Side-chain replacements in a nanobody modelled against a bacterial BLUF protein

The target was a bacterial BLUF domain-containing protein.

Target sequence: MNPVTIIYASSAVTRMTDHQLADILRVSVKNNQRDNITGILVYKEGNFMQVLEGDEDMVGKTHAKILADPRHKGVITLIRKPIKNRVFNTWAMGFKNADKLSIDEKKHCSDFLDRPLTDDKYVKDPSIAIRLLLTFNNSIR

Starting nanobody, numbered sequentially like the target: QVQLVESGGGLVQAGGSLRLSCAASGSIEGAEGVGWYRQAPGKQRELVAAINSYGYIVYADSVKGRFTLSRDNAKNTVYLQMNSLKPEDTAVYYCNVKSSRDYWGQGTQVTVSS

Structure prediction before any mutation:
């Protein structure tokens, strides 16, 4: 087993309804449980950011399927690196809709609310994406 | 900026083979993935096969074991070897390159007669 983490950002082809997001999450949870993949998915104003962790071959194959998914476009990998231990290991696929944060959640996530998930800052400094995902991961609890 | 030219389509009898090629006119360095989609009359465009920048390939269930995706990075070319063709494989086949933008070819017709 060669554990890896992958973080990417993308844009939905059309704005997503709650029902469409729930369908994506349901399928992702089922597939990730089967493949021993964990991570979280964040949605904000038509854009996605996602982290996946697991065995290199399984994550690589899952990324190929995600890349081919017609519901989004403009996929850009921000991070892909080997890891010793998973960081995002609570869920097969945790989910946060950043358009629908509670008042308490907004206090903890405020640094990330004013820019799109596809902002160039994440390409220029991918560590910012790690911080975003950690902040949302902790807020899901 | 990136032009994609498909070739290798045509008419073939069921059970036959075709090899599709997709040549990219410009650099696809940094592309997240490349692959093939198809669209039959009256149907939505569907994935056939794609390879990501890490070398992992996904195939549609309907083509697994019959089609093989490969690429030649030195030539910026992607190939689809299609064996054991069925009438259900009849479609226009499109090359696709995924990066910060998605690029599509104009398509090549594949017709499989019974």
């Amino acid at each position: 087993m060669n554990p890896v983490t992958i973080i990417y950002a993308s844009s939905a082809v059309t704005r997503m309804t709650d029902h469409q997001l729930a369908d994506i999450l349901r399928v992702s949870v089922k597939n990730n449980q089967r493949d021993n993949i964990t991570g979280i998915l964040v949605y904000k104003e038509g854009n996605f950011m996602q982290v996946l962790e697991g065995d290199e071959d399984m994550v690589g194959k899952t990324h190929a399927k995600i890349l081919a998914d017609p519901r989004h476009k403009g996929v850009i990998t921000l991070i892909r690196k080997p890891i010793k231990n998973r960081v995002f290991n609570t869920w097969a696929m945790g989910f946060k809709n950043a358009d629908k944060l509670s008042i308490d959640e907004k206090k903890h996530c405020s640094d990330f609310l004013d820019r799109p998930l596809t902002d160039d800052k994440y390409v220029k400094d991918p560590s910012i994406a790690i911080r975003l995902l950690l902040t949302f991961n902790n807020s899901i609890r | 900026q990136v032009q994609l030219v498909e070739s290798g389509g045509g008419l073939v009898q069921a059970g036959g083979s075709l090899r599709l090629s997709c040549a990219a006119s410009g650099s696809i360095e940094g592309a997240e993935g490349v692959g093939w989609y198809r669209q039959a009359p009256g149907k939505q465009r569907e994935l056939v096969a794609a390879i990501n920048s890490y070398g992992y390939i996904v195939y549609a269930d309907s083509v697994k074991g019959r089609f093989t995706l490969s690429r030649d990075n030195a030539k910026n070319t992607v190939y689809l070897q299609m064996n054991s063709l069925k009438p259900e494989d009849t479609a226009v086949y499109y090359c696709n390159v995924k990066s910060s933008r998605d690029y599509w070819g104009q398509g090549t017709q594949v017709t499989v007669s019974s």

All structures were computer models, and the effects on binding were predicted from them rather than measured.

The first design carried D102S in the nanobody's CDR3 and was predicted to improve binding. Asp102 had only grazed Lys73 and Gly74 on a target strand. Ser102 packed against Lys73 and formed a hydrogen bond with it, backbone to backbone, while the nanobody's Ser99 paired similarly with target Val75. Nanobody Lys98 also bonded to the backbone of target Leu67, and framework Tyr37 packed on target Ala68, although Glu32 in CDR1 lost touch with Leu67. The smaller, neutral side chain may have let CDR3 settle along the strand. This design became the baseline, the best so far and the one on which further replacements were made.

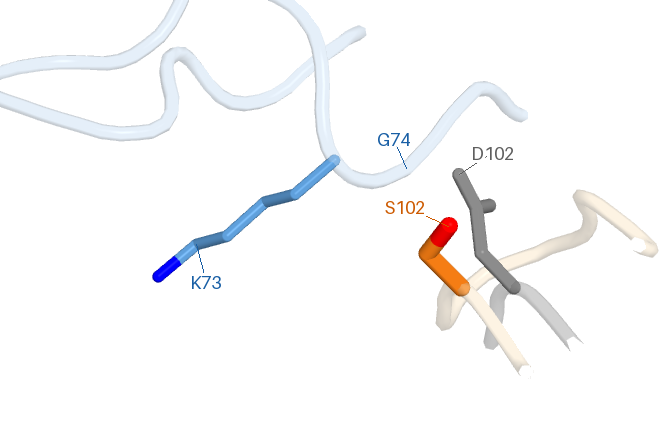
D102S beside target Lys73 and Gly74, with the old side chain in gray, the new one in orange and target residues in blue. Each close-up shows one of several predicted models, with close polar atoms joined by dashes; a bond that most other predictions lack is treated as absent in the text.

With Y56L in CDR2, predicted affinity fell sharply. Tyr56 had lain against Asp57, Gly60 and Lys61 on a target helix, whereas the leucine variant could not be placed reliably on the target. Glycine leaves an exposed patch on a helix that a flat ring can cover, and leucine, though hydrophobic, was probably a poor substitute for that shape. The baseline kept Tyr56.

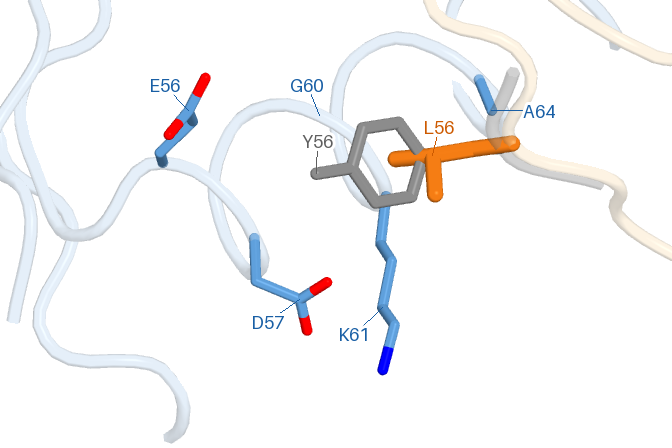
Y56L laid onto the earlier design's pose, near target Asp57, Gly60 and Lys61.

The pair Y56I/R101S scored far below the baseline and was dropped. Ile56 packed on target Gly60, Lys61 and Ala64 but no longer covered Asp57. Nearby, nanobody Tyr54 gained contact with Gly60 and lost its hydrogen bond to target Thr77. In CDR3, Arg101 had merely brushed target Lys73, and serine made no lasting contact. The missing ring was the likelier cause, although the two replacements were not separated.

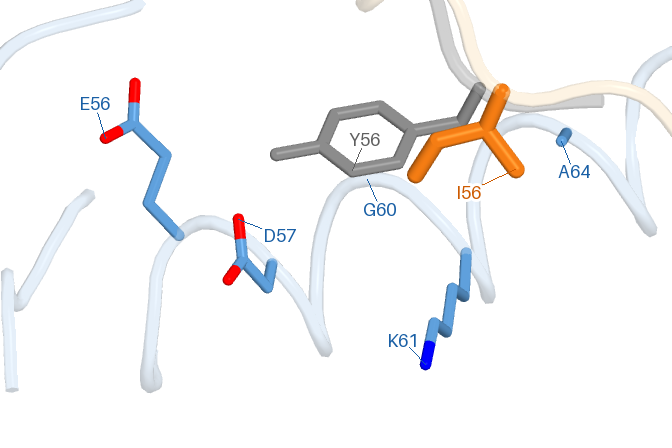
Y56I among target Asp57, Gly60, Lys61 and Ala64.

The CDR2 replacement S53K was computed to be favorable and entered the baseline. Ser53 had made no consistent contact with the target, and Lys53 only skimmed Thr77. So faint a contact did not explain the gain.

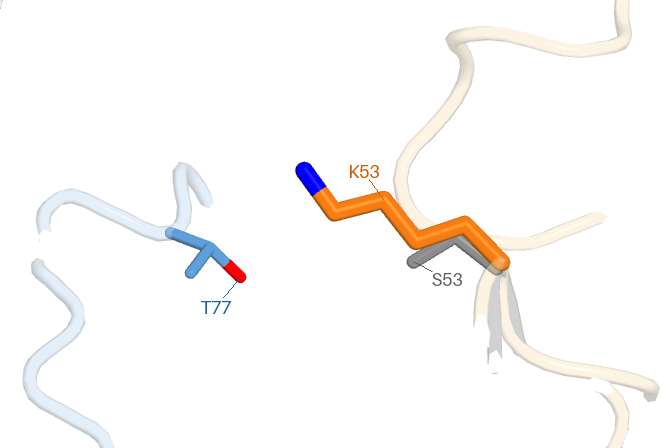
S53K next to target Thr77.

Y56G/K98M came out far behind in the prediction, with no dependable binding arrangement, and was discarded. Glycine removed the side chain that packed along the target helix and, in this baseline, hydrogen-bonded to Asp57. Methionine removed the amino group of Lys98, which had bonded to the backbone of target Leu67 and His72 while packing on Leu67. Either loss could have been costly.

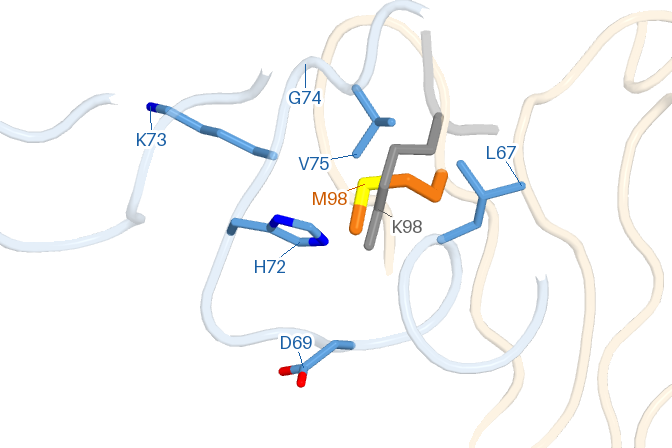
K98M near target Leu67, Asp69 and His72.

Predicted affinity rose with Y54F/S100R. In CDR2, Tyr54 had packed on target Ile6 and Arg80 and hydrogen-bonded to Thr77. Phenylalanine gave up that bond but packed against His63 and Thr77 as well as Ile6 and Arg80, suggesting that the ring mattered more than the hydroxyl. In CDR3, Ser100 had lightly touched the target strand from Gly74 to Ile76. The longer Arg100 lay against Ile76, bonded to the backbone of target Thr118 and formed a salt bridge with target Asp120. Nanobody Lys98 stopped packing on Leu67. Both replacements were carried forward, with their separate contributions unknown.

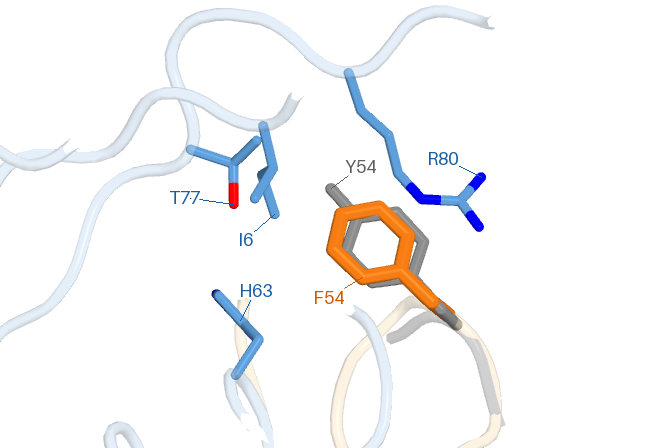
Y54F among target Ile6, His63, Thr77 and Arg80.

Y56E/S99A was predicted to impair binding severely. Glu56 touched target Gly60 and formed a salt bridge with Arg80, but the tyrosine's contacts with Asp57 and Lys61 were gone. Elsewhere in CDR2, Asn52 lost its hold on target Gly60 and Ala64, and Phe54 left Ile6. Ala99 preserved the backbone bond to target Val75, so position 56 was the more probable source of the damage. The new salt bridge apparently could not make up for a loosened CDR2, and neither replacement was kept.

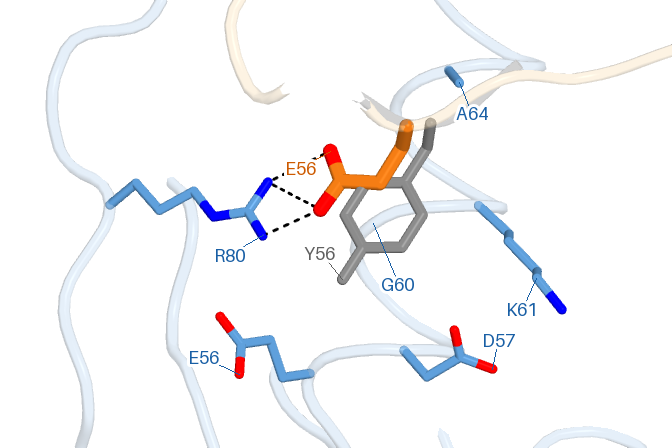
Y56E near target Asp57, Gly60, Lys61 and Arg80.

The design E32L/F54Y scored well below the baseline and was set aside. The model found no convincing placement for it. Glu32 in CDR1 had packed along target Val75, Ile76 and Thr77, hydrogen-bonding to both the side chain and the backbone of Thr77. A leucine side chain could form neither bond. Since tyrosine at position 54 had been compatible with the earlier complexes, suspicion fell mainly on the loss of Glu32.

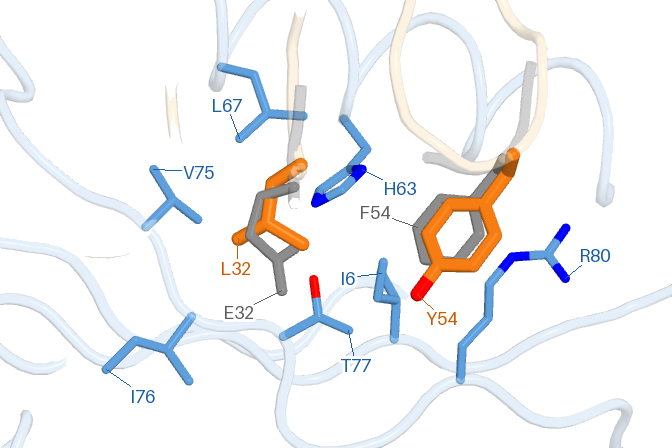
E32L and F54Y near target Ile6, His63, Val75, Ile76, Thr77 and Arg80.

G33D/Y56P was computed to be strongly unfavorable, again without a well-defined complex. Gly33 in CDR1 had just touched target Leu67, so aspartate would have put a charge beside a hydrophobic side chain. Proline both removed the Tyr56 ring from the target helix and constrained the CDR2 backbone. The effects could not be told apart, and the baseline stood.

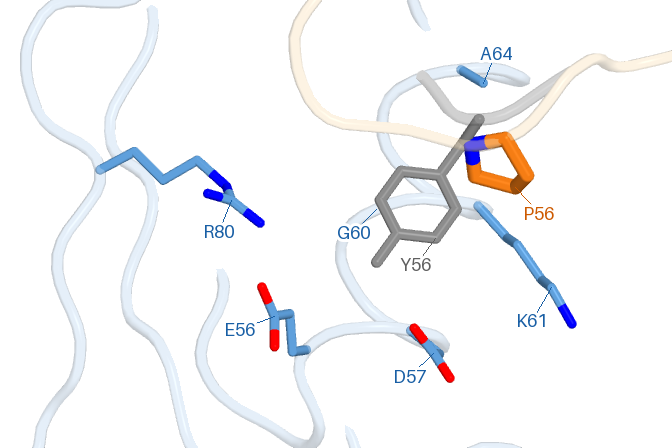
Y56P laid onto the earlier design's pose, near target Asp57, Gly60 and Lys61.

On its own, Y56Q lowered predicted affinity steeply and was rejected. Gln56 hydrogen-bonded to the backbone of target Glu56 and touched Gly60, but lost the tyrosine's bond to Asp57 and its packing on Asp57 and Lys61. A polar side chain had now fared badly here, as had aliphatic ones. The inference was that this helix face needed the broad surface of the ring.

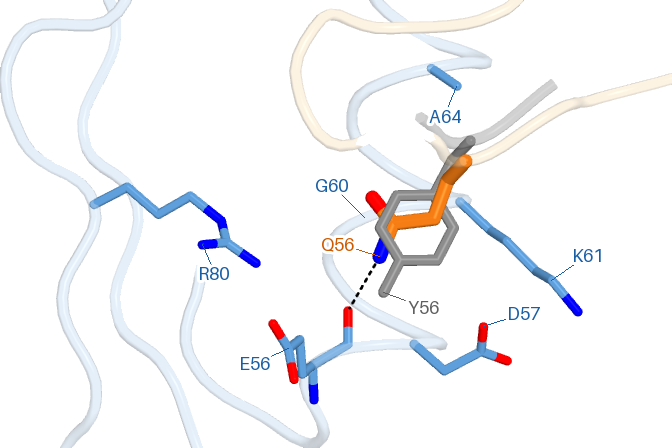
Y56Q beside target Glu56, Asp57, Gly60 and Lys61.

For E32Y, the prediction was a large impairment of binding. Tyr32 still packed on target Val75, Ile76 and Thr77, but the hydrogen bonds to Thr77 disappeared. With the same packing partners retained, the result pointed to those bonds as the glutamate's main contribution, in agreement with the leucine design. Glu32 stayed in the baseline.

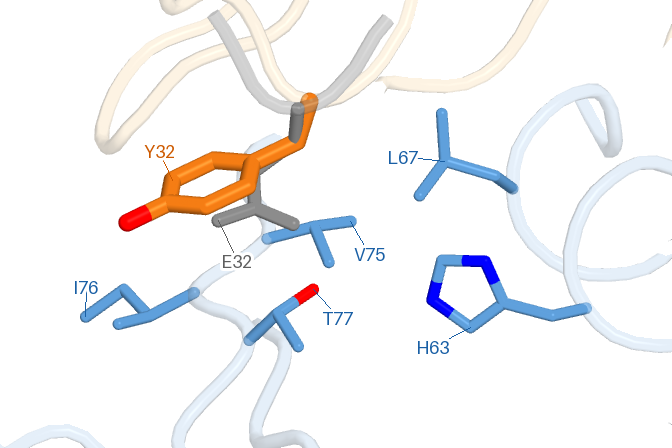
E32Y against target Val75, Ile76 and Thr77.

F54H/Y56Q scored far below the baseline, and its position on the target was uncertain. Histidine offered a smaller, more polar ring where Phe54 had met target Ile6, His63, Thr77 and Arg80, while glutamine again displaced the tyrosine from the helix. Y56Q had been very unfavorable alone, so this design revealed little about histidine. It was not taken further.

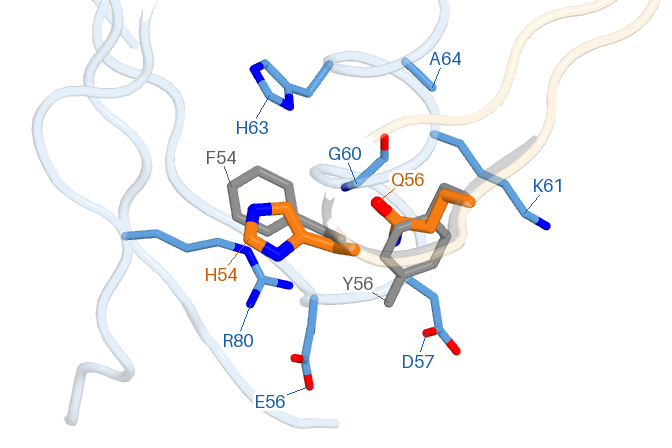
F54H and Y56Q near target Asp57, Gly60, Lys61, His63 and Arg80.

S99D left predicted affinity about the same. Asp99 made the same backbone hydrogen bond with target Val75 that serine and alanine had made. A main-chain contact can tolerate different side chains, which probably explained the indifference. The baseline retained Ser99.

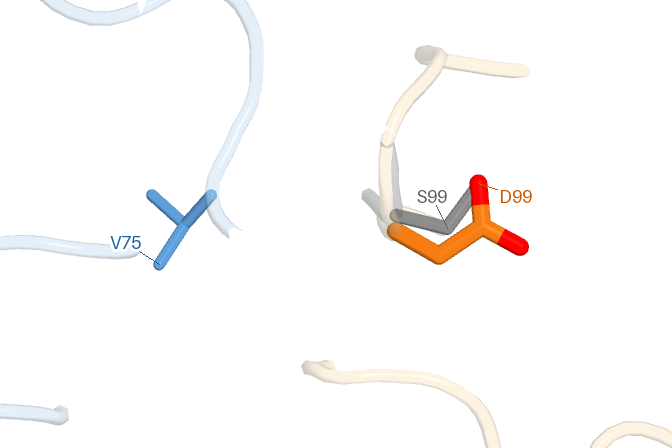
S99D beside target Val75.

K53R/S102D came out roughly level with the baseline and was not adopted. Arg53, like lysine, scarcely reached target Thr77. Restoring Asp102 left only glancing contact with Lys73 and Gly74 and removed the backbone bond to Lys73. The other CDR3 bonds to the backbones of target Leu67, Val75 and Thr118 also went, while nanobody Glu32 and Lys98 regained packing on Leu67. That packing or the arginine may have compensated, or Ser102 may have mattered less in this background than in the starting design.

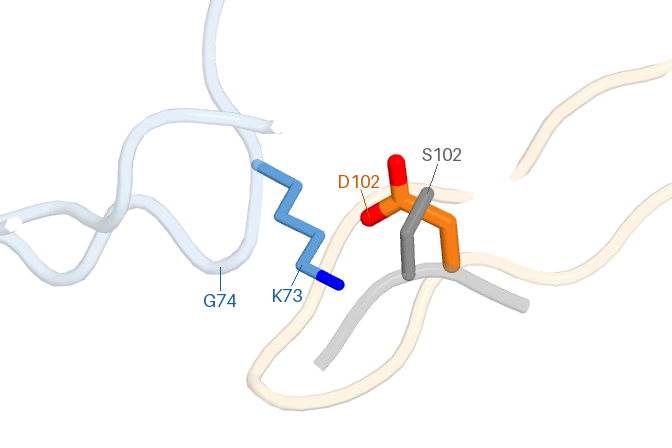
S102D beside target Lys73 and Gly74.

G33L/N52T was predicted to improve binding. Where Gly33 had hardly reached target Leu67, leucine packed on both Leu67 and Ala68, a nonpolar patch on the helix. In CDR2, Thr52 kept the contact with target Ala64 but gave up the asparagine's hydrogen bonds to His63 and the Gly60 backbone. Nanobody Tyr37 gained packing on target Ala68 and Pro70, and Tyr56 bonded to the backbone of target Glu56. Better hydrophobic coverage plausibly outweighed the lost bonds, though neither replacement was tested alone. Both joined the baseline.

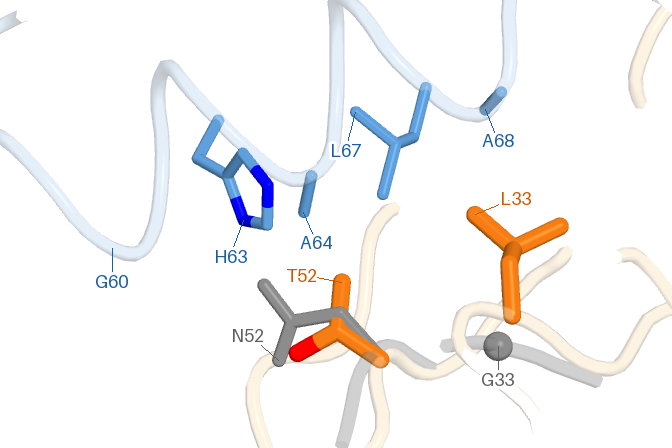
G33L and N52T along target Gly60, His63, Ala64, Leu67 and Ala68.

With K98I, the design fell far behind in the prediction. Lys98 had hydrogen-bonded to the backbone of target Leu67, Asp69 and His72, where the helix gives way to a loop. Ile98 made only marginal contact with Leu67. Backbone carbonyls in such a turn suit a positively charged amino group, which isoleucine lacks, as did the methionine tried earlier. Lysine was retained.

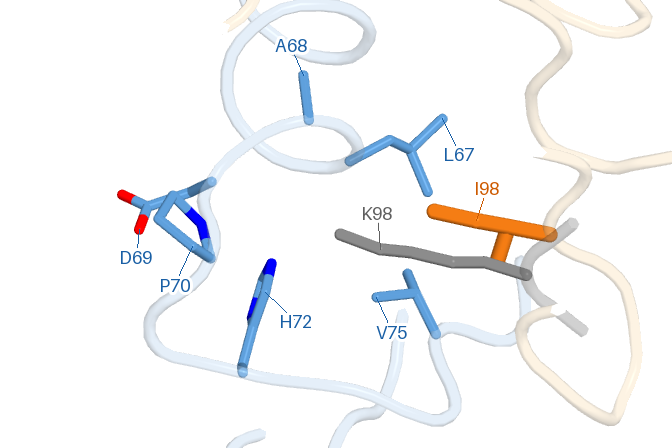
K98I near target Leu67, Asp69 and His72.

The CDR2 pair A50G/F54Q was computed to be unfavorable and was not kept. Ala50 had made slight contact with target Ala68, and glycine made no steady contact. Gln54 still packed on target Arg80 but lost the ring's contacts with Ile6, His63 and Thr77. That reduced packing was the likelier explanation, although the added flexibility of glycine might have contributed.

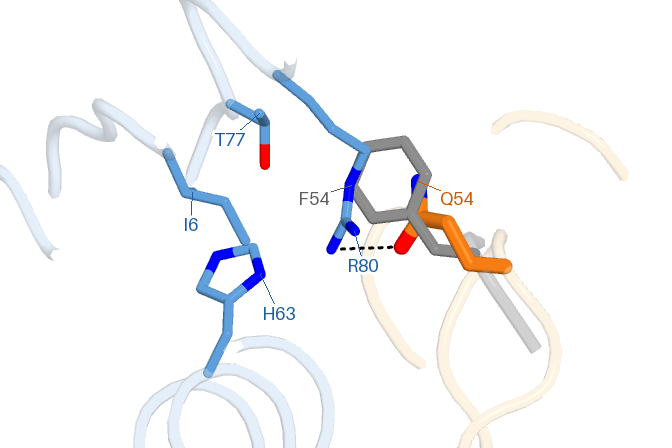
F54Q among target Ile6, His63, Thr77 and Arg80.

The best design overall therefore combined G33L/N52T/S53K/Y54F/S100R/D102S. It scored far above the starting nanobody, and its interface was modelled with confidence.

Final sequence: QVQLVESGGGLVQAGGSLRLSCAASGSIEGAELVGWYRQAPGKQRELVAAITKFGYIVYADSVKGRFTLSRDNAKNTVYLQMNSLKPEDTAVYYCNVKSRRSYWGQGTQVTVSS

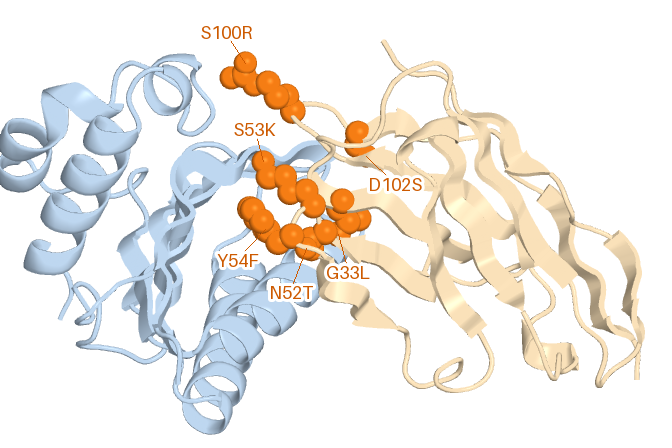
The whole final complex, with the target in pale blue, the nanobody in pale orange and the side chains that differ from the start as orange spheres.

The predictions favored a binder that covered the target helix and made specific hydrogen bonds along the adjoining loop and strand. Three nanobody residues appeared to carry the interface: Tyr56, with its broad ring over target Asp57, Gly60 and Lys61; Glu32, hydrogen-bonded to target Thr77; and Lys98, with its amino group directed at the target backbone from Leu67 to His72.

Around these, the preferred designs had an aromatic ring at position 54 against target Ile6, His63, Thr77 and Arg80, leucine at 33 over Leu67 and Ala68, threonine at 52 on Ala64, and arginine at 100 reaching Asp120. Each of these preferences came from a paired replacement and was correspondingly less certain. Lysine at 53 and serine at 102 were each favorable when introduced, but arginine and aspartate there, tried together, did about as well. Position 99 bonded through its backbone and tolerated aspartate as well as serine. The changes to avoid, according to the predictions, were replacing Tyr56 with a nonaromatic residue and trading the charged, hydrogen-bonding groups of Glu32 or Lys98 for hydrophobic bulk.